Researcher: The target is the GST C-terminal domain of the uncharacterized GST-like protein SMU_1296 from Streptococcus mutans serotype c: DWAQRTEVLNWLFWQMGAAPFVGGGFGHFFSYAPEKLEYPINRFTMETKRQLDLLNKELANKPYIAGEDYTIADIAIWSWYGRLAQDALYEGAYKFLALGTYQHLLDWTERIAQRPAVKRALEVDYKAIK

The starting antibody Fv, with heavy (HC) and light (LC) chains each numbered sequentially, is: VH: QVQLQESGPGLVKPSETLSLTCTVSGFSLSSALGHWVRQAPGKGLEWLGVIEGDGDYIYNTPFTSRLTISVDTSKNQFSLKLSSVTAADTAVYYCARVETAALDHWGQGTLVTVSS VL: EIVLTQSPDFQSVTPKEKVTITCRASQSYGKKLHWYQQKPDQSPKLLIKHASTLESGIPSRFSGSGSGTDFTLTINSLEAEDAATYYCQQNSKNSITFGQGTKLEIK

A model of the two together, with the target as the first chain:
């Protein structure tokens, strides 16, 4: 279906542009920078929360990001935003970002976390493989 | 409304294969997960495995060599086969649904007795 | 693999009393915990999801709390109908794990 394919591709491209601000931006300055720099943390927090709000609103009326079906768009987005929502990326980030306020994102996160392929992926120690 | 119903033989001979079917209504297996859980008489709950609508699955580790879970979305069914059964496999078998994280709906359960 | 240990295994309780059941996970994978009630000869019924969210239709005398590895189910004013076995359950990366159960009986 052309409309469904376009929706999936749009979200994949969105994630490719958006996720570096979470990982390379927020995560770096919040968790890994040698000192806590208020300005970069605040800037990347604002951007991360904007992205979380967008995802939360989109997920209010559909089970998956591109509609009724689980797609590669969900896989790509979940690897960052789902893990962030699980409080699994950066110590303290869940509370700091008020992740609990994004209820539709949280529901989507848990729905995907229970899928067999996702459970298997989370079981593998990716650090050991590199 | 969401319903799950187990069906299958209540008596199975040792060394044979236990086979059960869960028929679901009120939801789609494409948007929720099907689970099997059993309970030996007088004992606690034991999770067996999960299947999703595309046929992907996870089995609880002690059962990986004997368990097969399958799905037929066109019939709104998922099924359980447990091979090489012994008296230890006598239990009430439940099917259940997970939509997000919790087993939010359960079938009534069916007792399967393994006896010669 | 996560092991869930409930306390107590069995408790004889008086109606109207406050009852507390605990569930301890052997390690934390950061997942919220769910509670189920199973009355004799019935299927389990979901009571509380995500440690503290009461399922629709469940009386308000039930509540849950906890995070990480230590979780609690509380019945604030026990009713006779609450005599049942209670199970905690957690989703891990590779499985679903149930606690061993806590049986409540009325004195």
């Amino acid at each position: 279906d052309w409309a469904q394919r376009t929706e999936v591709l749009n979200w994949l491209f969105w994630q490719m542009g958006a996720a570096p601000f979470v990982g390379g931006g927020f995560g770096h300055f919040f968790s890994y920078a040698p000192e806590k720099l208020e300005y970069p943390i605040n800037r990347f927090t604002m951007e991360t929360k904007r992205q979380l709000d967008l995802l939360n609103k989109e997920l209010a009326n559909k089970p998956y990001i591109a509609g009724e079906d689980y797609t590669i768009a969900d896989i790509a987005i979940w690897s960052w935003y789902g893990r962030l929502a699980q409080d699994a990326l950066y110590e303290g980030a869940y509370k700091f970002l008020a992740l609990g306020t994004y209820q539709h994102l949280l529901d989507w996160t848990e729905r995907i976390a229970q899928r067999p392929a996702v459970k298997r992926a989370l079981e593998v120690d990716y650090k050991a493989i590199k | 409304q969401v319903q799950l119903q187990e069906s299958g033989p209540g008596l199975v001979k040792p060394s044979e294969t236990l086979s059960l079917t869960c028929t679901v209504s009120g939801f789609s297996l494409s948007s929720a997960l099907g689970h099997w859980v059993r309970q030996a008489p007088g004992k606690g709950l034991e999770w067996l495995g999960v299947i999703e609508g595309d046929g992907d699955y996870i089995y609880n580790t002690p059962f990986t060599s004997r368990l097969t879970i399958s799905v037929d979305t066109s019939k709104n069914q998922f099924s359980l086969k447990l091979s090489s059964v012994t008296a230890a496999d006598t239990a009430v078998y439940y099917c259940a649904r997970v939509e997000t994280a919790a087993l939010d709906h359960w079938g009534q359960g069916t007792l399967v007795t393994v006896s010669s | 693999e996560i092991v869930l240990t409930q306390s107590p295994d069995f408790q004889s309780v008086t109606p109207k009393e406050k009852v507390t059941i605990t569930c301890r996970a052997s390690q934390s994978y950061g997942k919220k915990l769910h509670w189920y009630q199973q009355k004799p000869d019935q299927s389990p019924k979901l009571l509380i999801k995500h440690a503290s969210t009461l399922e629709s239709g469940i009386p308000s005398r039930f509540s849950g709390s906890g995070s990480g590895t230590d979780f609690t189910l509380t019945i604030n004013s026990l009713e006779a109908e609450d005599a049942a076995t209670y199970y905690c359950q957690q989703n891990s990366k590779n499985s679903i794990t149930f606690g061993q159960g806590t049986k409540l009986e009325i004195k």

Modeller: All structures and binding effects here are computed, so they are plausible estimates rather than measurements.

Researcher: What does HC Leu33→Asn do in CDR-H1?

Modeller: Computed binding goes down. Leucine packs against target Gln114, while the asparagine variant has no reliable pose. A polar amide may be a poor replacement for that nonpolar surface.

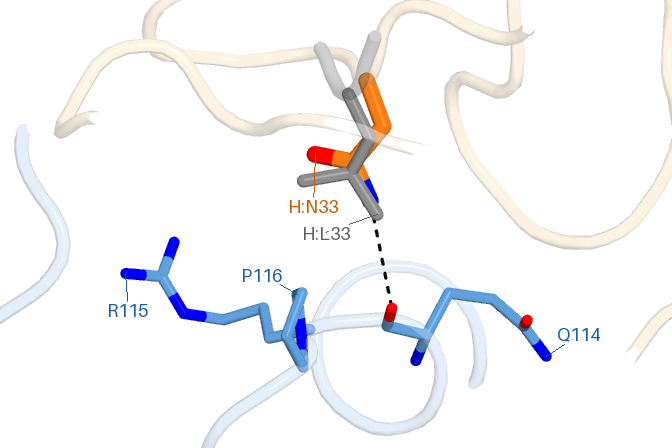
HC Leu33→Asn, with the old side chain gray, the new one orange, and target Gln114, Arg115 and Pro116 blue. These views use one predicted model apiece and draw its polar contacts as dashes; the text follows the consensus of the predictions, so the two can differ.

Researcher: And HC Leu33→Val/HC Ile58→Leu?

Modeller: Predicted affinity is lower. HC Leu33 rests on target Gln114, and HC Ile58, in CDR-H2, on target Pro116 and Lys119. Both replacements are hydrophobic, so shape may matter, but their placement is uncertain and their effects cannot be separated.

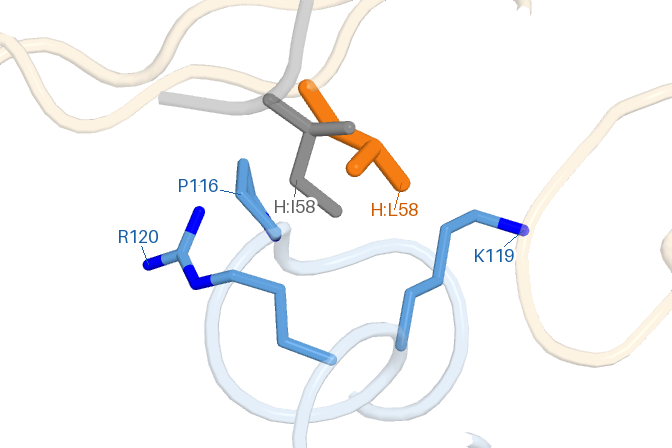
HC Ile58→Leu with target Pro116, Lys119 and Arg120.

Researcher: What about HC Ala101→Leu in CDR-H3?

Modeller: It is predicted to destabilize the complex. Alanine sits against target Glu110. Leucine may crowd that spot, though there is no dependable structure to show it.

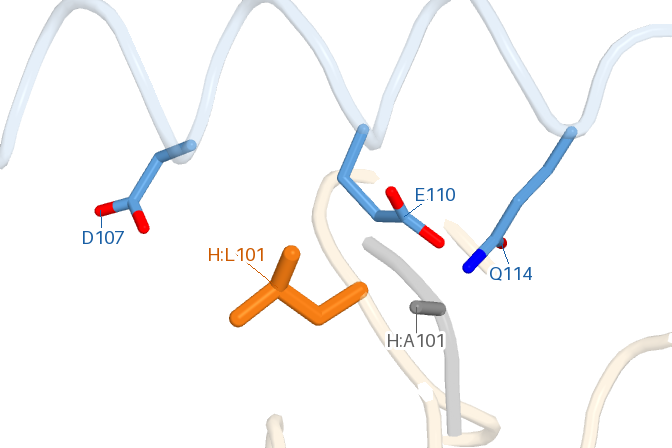
HC Ala101→Leu with target Asp107, Glu110 and Gln114.

Researcher: How does HC Tyr57→Arg/HC Val98→Thr fare, in CDR-H2 and CDR-H3?

Modeller: The predicted effect is negative. The tyrosine's backbone hydrogen-bonds to target Arg120, and the valine grazes target Gln114. The new contacts are unresolved, and either substitution could be responsible.

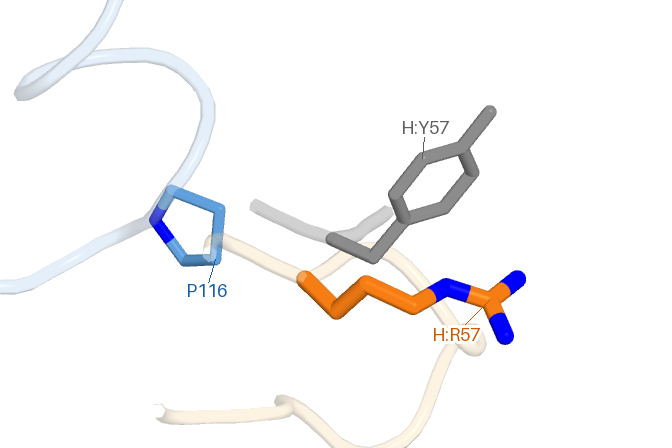
HC Tyr57→Arg with target Pro116.

Researcher: And HC Ala101→Gly?

Modeller: Predicted affinity decreases. Glycine removes the methyl group beside target Glu110 and loosens the backbone. Its pose is uncertain, but together with leucine it suggests that a small side chain fits here.

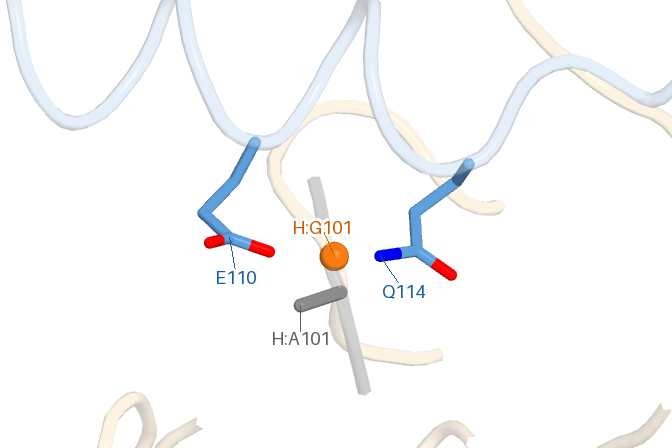
HC Ala101→Gly with target Glu110 and Gln114.

Researcher: What happens with HC Glu99→Ser in CDR-H3?

Modeller: Computed binding goes down. Glutamate lightly touches target Arg111. Serine cannot be placed reliably, but may be too short to engage that residue.

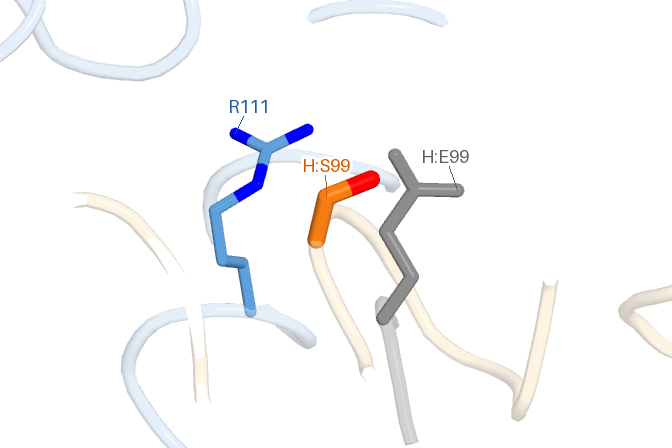
HC Glu99→Ser with target Arg111.

Researcher: And HC Ser30→Asn/HC Thr100→Asn, in CDR-H1 and CDR-H3?

Modeller: Predicted affinity is lower, so the start remains the running best. The serine brushes target Tyr64, and the threonine skims target Asp107, Glu110, Arg111 and Gln114. With no trustworthy new pose, these faint contacts don't explain the loss.

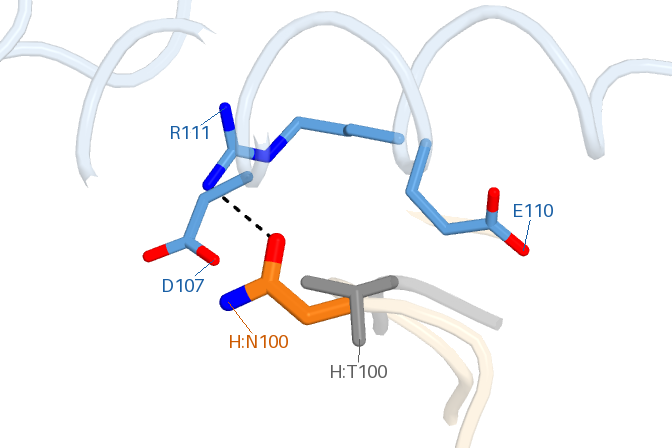
HC Thr100→Asn with target Asp107, Glu110 and Arg111.

Researcher: What does HC Thr100→Ile do?

Modeller: Predicted affinity increases, making this the running best. Threonine's glancing contacts become packing against target Asp107 and Glu110. Charged side chains have nonpolar carbons too, and isoleucine probably covers them better. Elsewhere, HC Ser30 gains a hydrogen bond to target Asp69, and HC Leu33 and HC Glu52 settle against target Arg115.

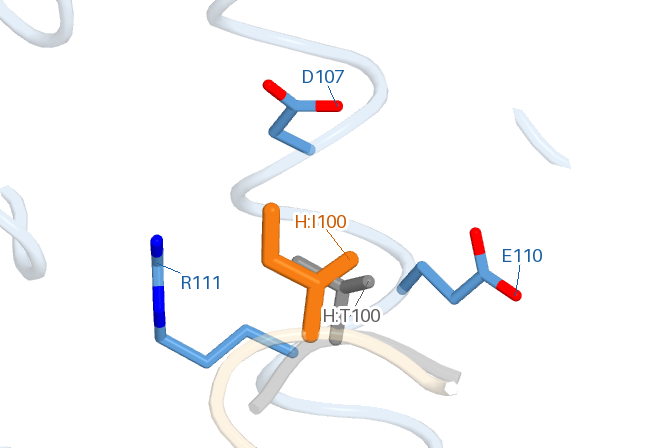
HC Thr100→Ile with target Asp107, Glu110 and Arg111.

Researcher: How about LC Asn94→Leu in CDR-L3?

Modeller: Computed binding goes up, and the substitution is carried forward. Asparagine only grazes target Glu123, whereas leucine lies against target Lys119 and Arg120, plausibly using their long aliphatic stems. The gain comes although HC Leu33 and HC Glu52 lose their packing with target Arg115, and HC Glu52 loses a hydrogen bond to the backbone of target Ala117.

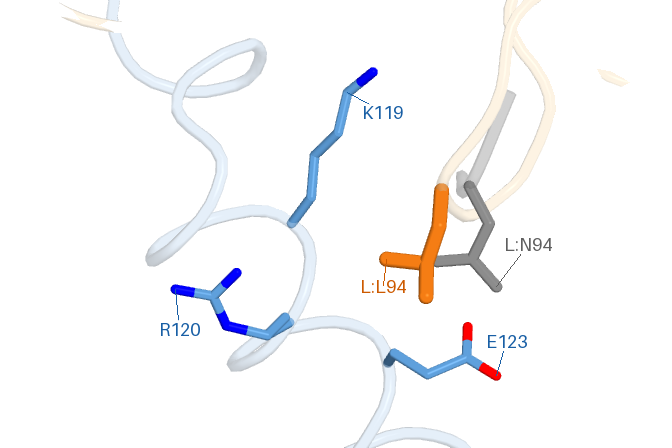
LC Asn94→Leu with target Lys119, Arg120 and Glu123.

Researcher: And next door, LC Lys93→Tyr?

Modeller: Predicted affinity is about the same, so lysine stays. Both residues contact target Glu123, and tyrosine also reaches target Leu122 and Tyr126, but the wider footprint brings no evident advantage.

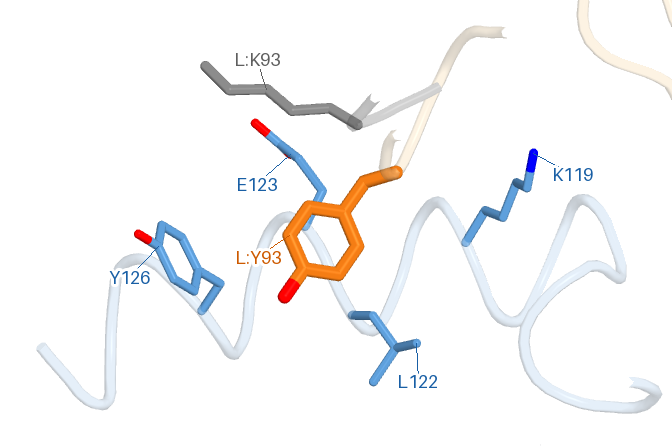
LC Lys93→Tyr with target Lys119, Leu122, Glu123 and Tyr126.

Researcher: What comes of HC Ile100→His?

Modeller: The predicted effect is negative. Histidine keeps isoleucine's contacts with target Asp107 and Glu110 and adds Arg111, so lost partners are not the explanation. A flat, polar ring may suit this helix surface less well than a branched hydrocarbon.

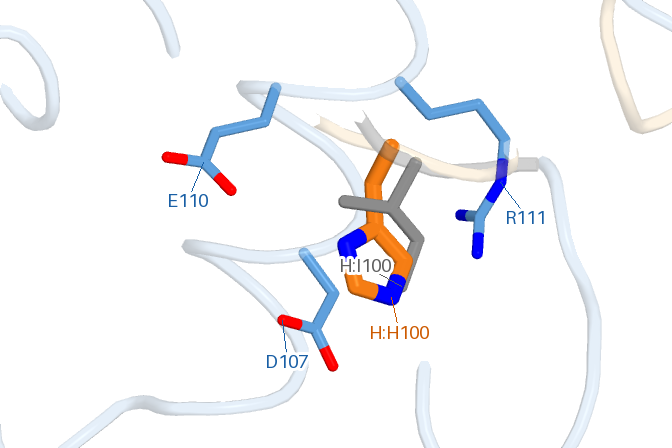
HC Ile100→His with target Asp107, Glu110 and Arg111.

Researcher: How does the round with HC Leu33→Gly/LC Leu94→Phe go?

Modeller: The pair is predicted to destabilize the complex. Glycine gives up the packing against target Gln114, while phenylalanine keeps target Lys119 and Arg120 and adds Glu123. HC Ile58 loses target Lys119, although hydrogen bonds appear from HC Ser31 to target Tyr64 and from HC Asp56 to target Ala117. A cost from glycine would fit the other HC Leu33 variants, but phenylalanine is never tested alone.

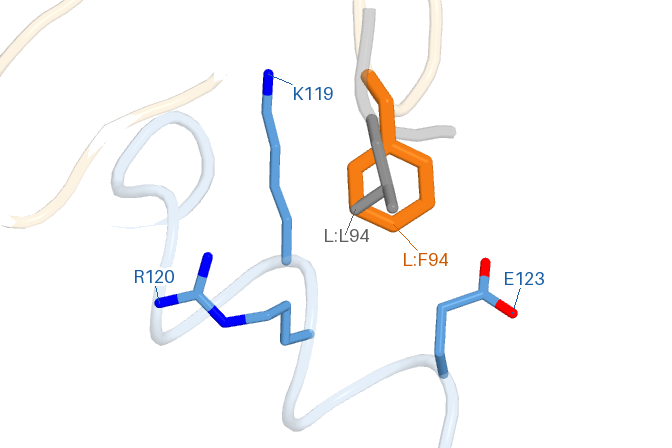
LC Leu94→Phe with target Lys119, Arg120 and Glu123.

Researcher: And HC Glu99→Tyr/LC Ile96→Glu?

Modeller: Predicted affinity is higher, and both join the running best. HC Glu99 by now forms a salt bridge with target Arg111. Tyrosine trades it for packing against target Pro63 and Arg111, plus a hydrogen bond from its backbone to that arginine. In CDR-L3, LC Ile96 has no stable target partner, whereas glutamate forms a salt bridge with target Lys119. The backbones of LC Asn91 and LC Lys93 also gain hydrogen bonds to that lysine. Either substitution, or both, could supply the gain.

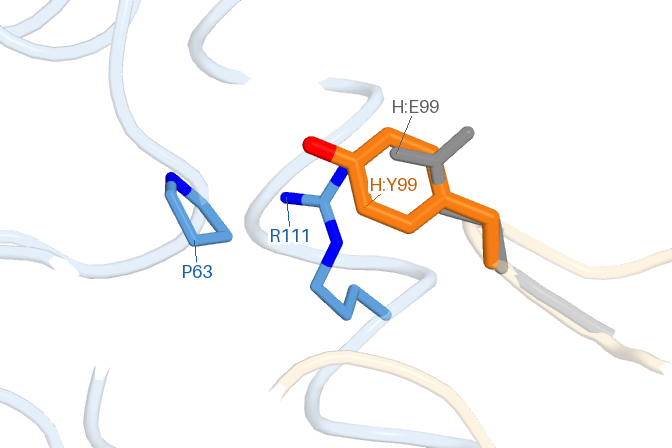
HC Glu99→Tyr with target Pro63 and Arg111.

Researcher: What does HC Ile58→Asp do?

Modeller: Computed binding goes down. Isoleucine covers target Pro116 and Lys119, while aspartate hardly reaches the proline. HC Asp56 also stops packing there, and LC Lys93 loses its bond to target Lys119. New contacts elsewhere, with target Asp69, Glu110 and Ala117, do not compensate. Despite the positive charges nearby, this position seems to need hydrophobic bulk.

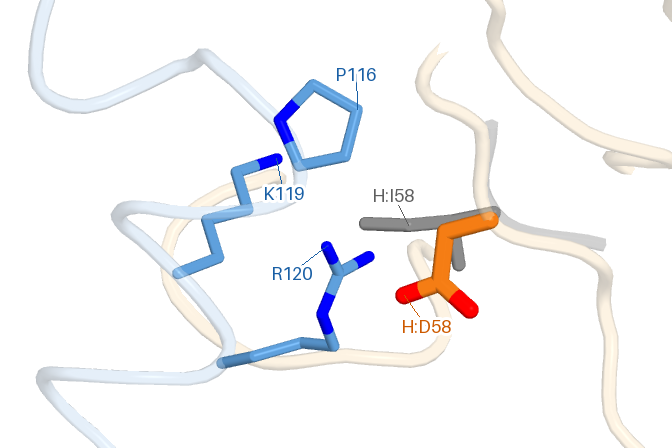
HC Ile58→Asp with target Pro116, Lys119 and Arg120.

Researcher: And HC Ile100→Arg?

Modeller: Predicted affinity decreases. In the running best, isoleucine packs against target Asp107 and shares a backbone-to-backbone hydrogen bond with target Arg111. Arginine keeps both and adds a salt bridge to that aspartate, while LC His50 gains contact with target Glu110. The contacts don't account for the decline, though confining and desolvating arginine may cost more than the bridge returns.

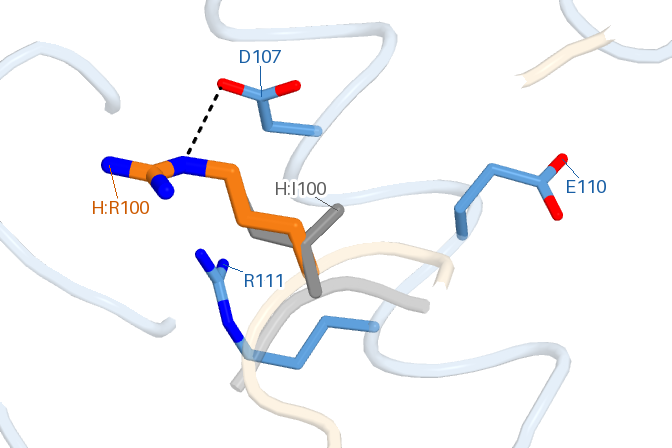
HC Ile100→Arg with target Asp107, Glu110 and Arg111.

Researcher: What about LC Ser92→Thr in CDR-L3?

Modeller: Computed binding is essentially unchanged, and serine stays. Either residue just brushes target Lys119, so the extra methyl group appears to have little to engage.

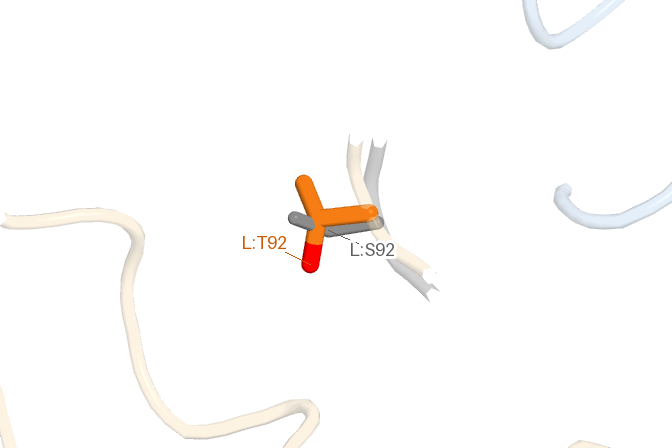
LC Ser92→Thr, with no target residue close enough to be drawn.

Researcher: How does HC Ser31→His/LC Asn91→His fare?

Modeller: The predicted effect is negative. In CDR-H1, histidine exchanges serine's packing against target Pro63 for packing and hydrogen bonds with target Glu68. In CDR-L3, histidine still hydrogen-bonds to target Gln114 and packs against it, but lacks asparagine's backbone bonds to target Gln114 and Lys119. LC Lys93 also loses its bond to that lysine, while LC His50 engages target Glu110. The disrupted network may outweigh the additions, though neither substitution is isolated.

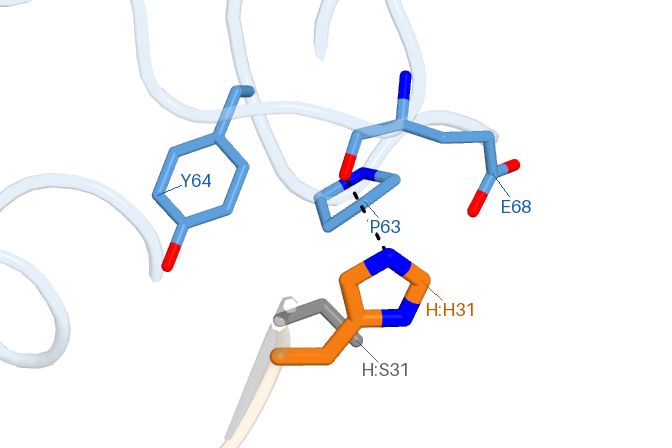
HC Ser31→His with target Pro63, Tyr64 and Glu68.

Researcher: Which design is best overall?

Modeller: The one with HC Glu99→Tyr/HC Thr100→Ile/LC Asn94→Leu/LC Ile96→Glu. Its predicted affinity is far higher than the start's, and its interface is modelled with confidence: VH: QVQLQESGPGLVKPSETLSLTCTVSGFSLSSALGHWVRQAPGKGLEWLGVIEGDGDYIYNTPFTSRLTISVDTSKNQFSLKLSSVTAADTAVYYCARVYIAALDHWGQGTLVTVSS VL: EIVLTQSPDFQSVTPKEKVTITCRASQSYGKKLHWYQQKPDQSPKLLIKHASTLESGIPSRFSGSGSGTDFTLTINSLEAEDAATYYCQQNSKLSETFGQGTKLEIK

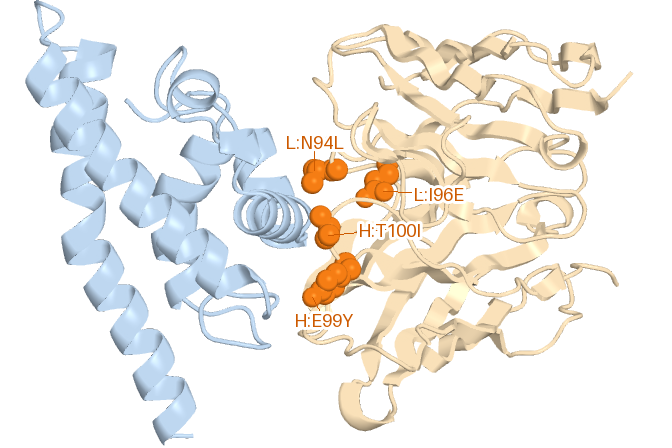
The whole final complex, with the target pale blue, the binder pale orange and side chains that differ from the start as orange spheres.

Researcher: What does this target want from a binder?

Modeller: The predictions favor nonpolar packing along its charged, largely helical surface from Asp107 to Glu123. That means HC Ile100 against target Asp107, LC Leu94 across target Lys119, Arg120 and Glu123, HC Leu33 on target Gln114, and HC Ile58 on target Pro116 and Lys119. They also favor, as a pair, aromatic HC Tyr99 against target Pro63 and Arg111 and acidic LC Glu96 opposite target Lys119.

Polar contacts complete the modelled interface, though their individual worth is untested. HC Glu52 and HC Asp56 form salt bridges with target Arg115 and Arg120 respectively, the HC Tyr57 backbone bonds to target Arg120, and CDR-L3 hydrogen-bonds to target Gln114 and Lys119.

The predictions argue against polar or charged replacements for HC Leu33, HC Ile58 and HC Ile100, against enlarging or shrinking HC Ala101, and probably against disturbing the backbone bonds to target Lys119. An added contact, even a salt bridge, does not by itself raise predicted affinity.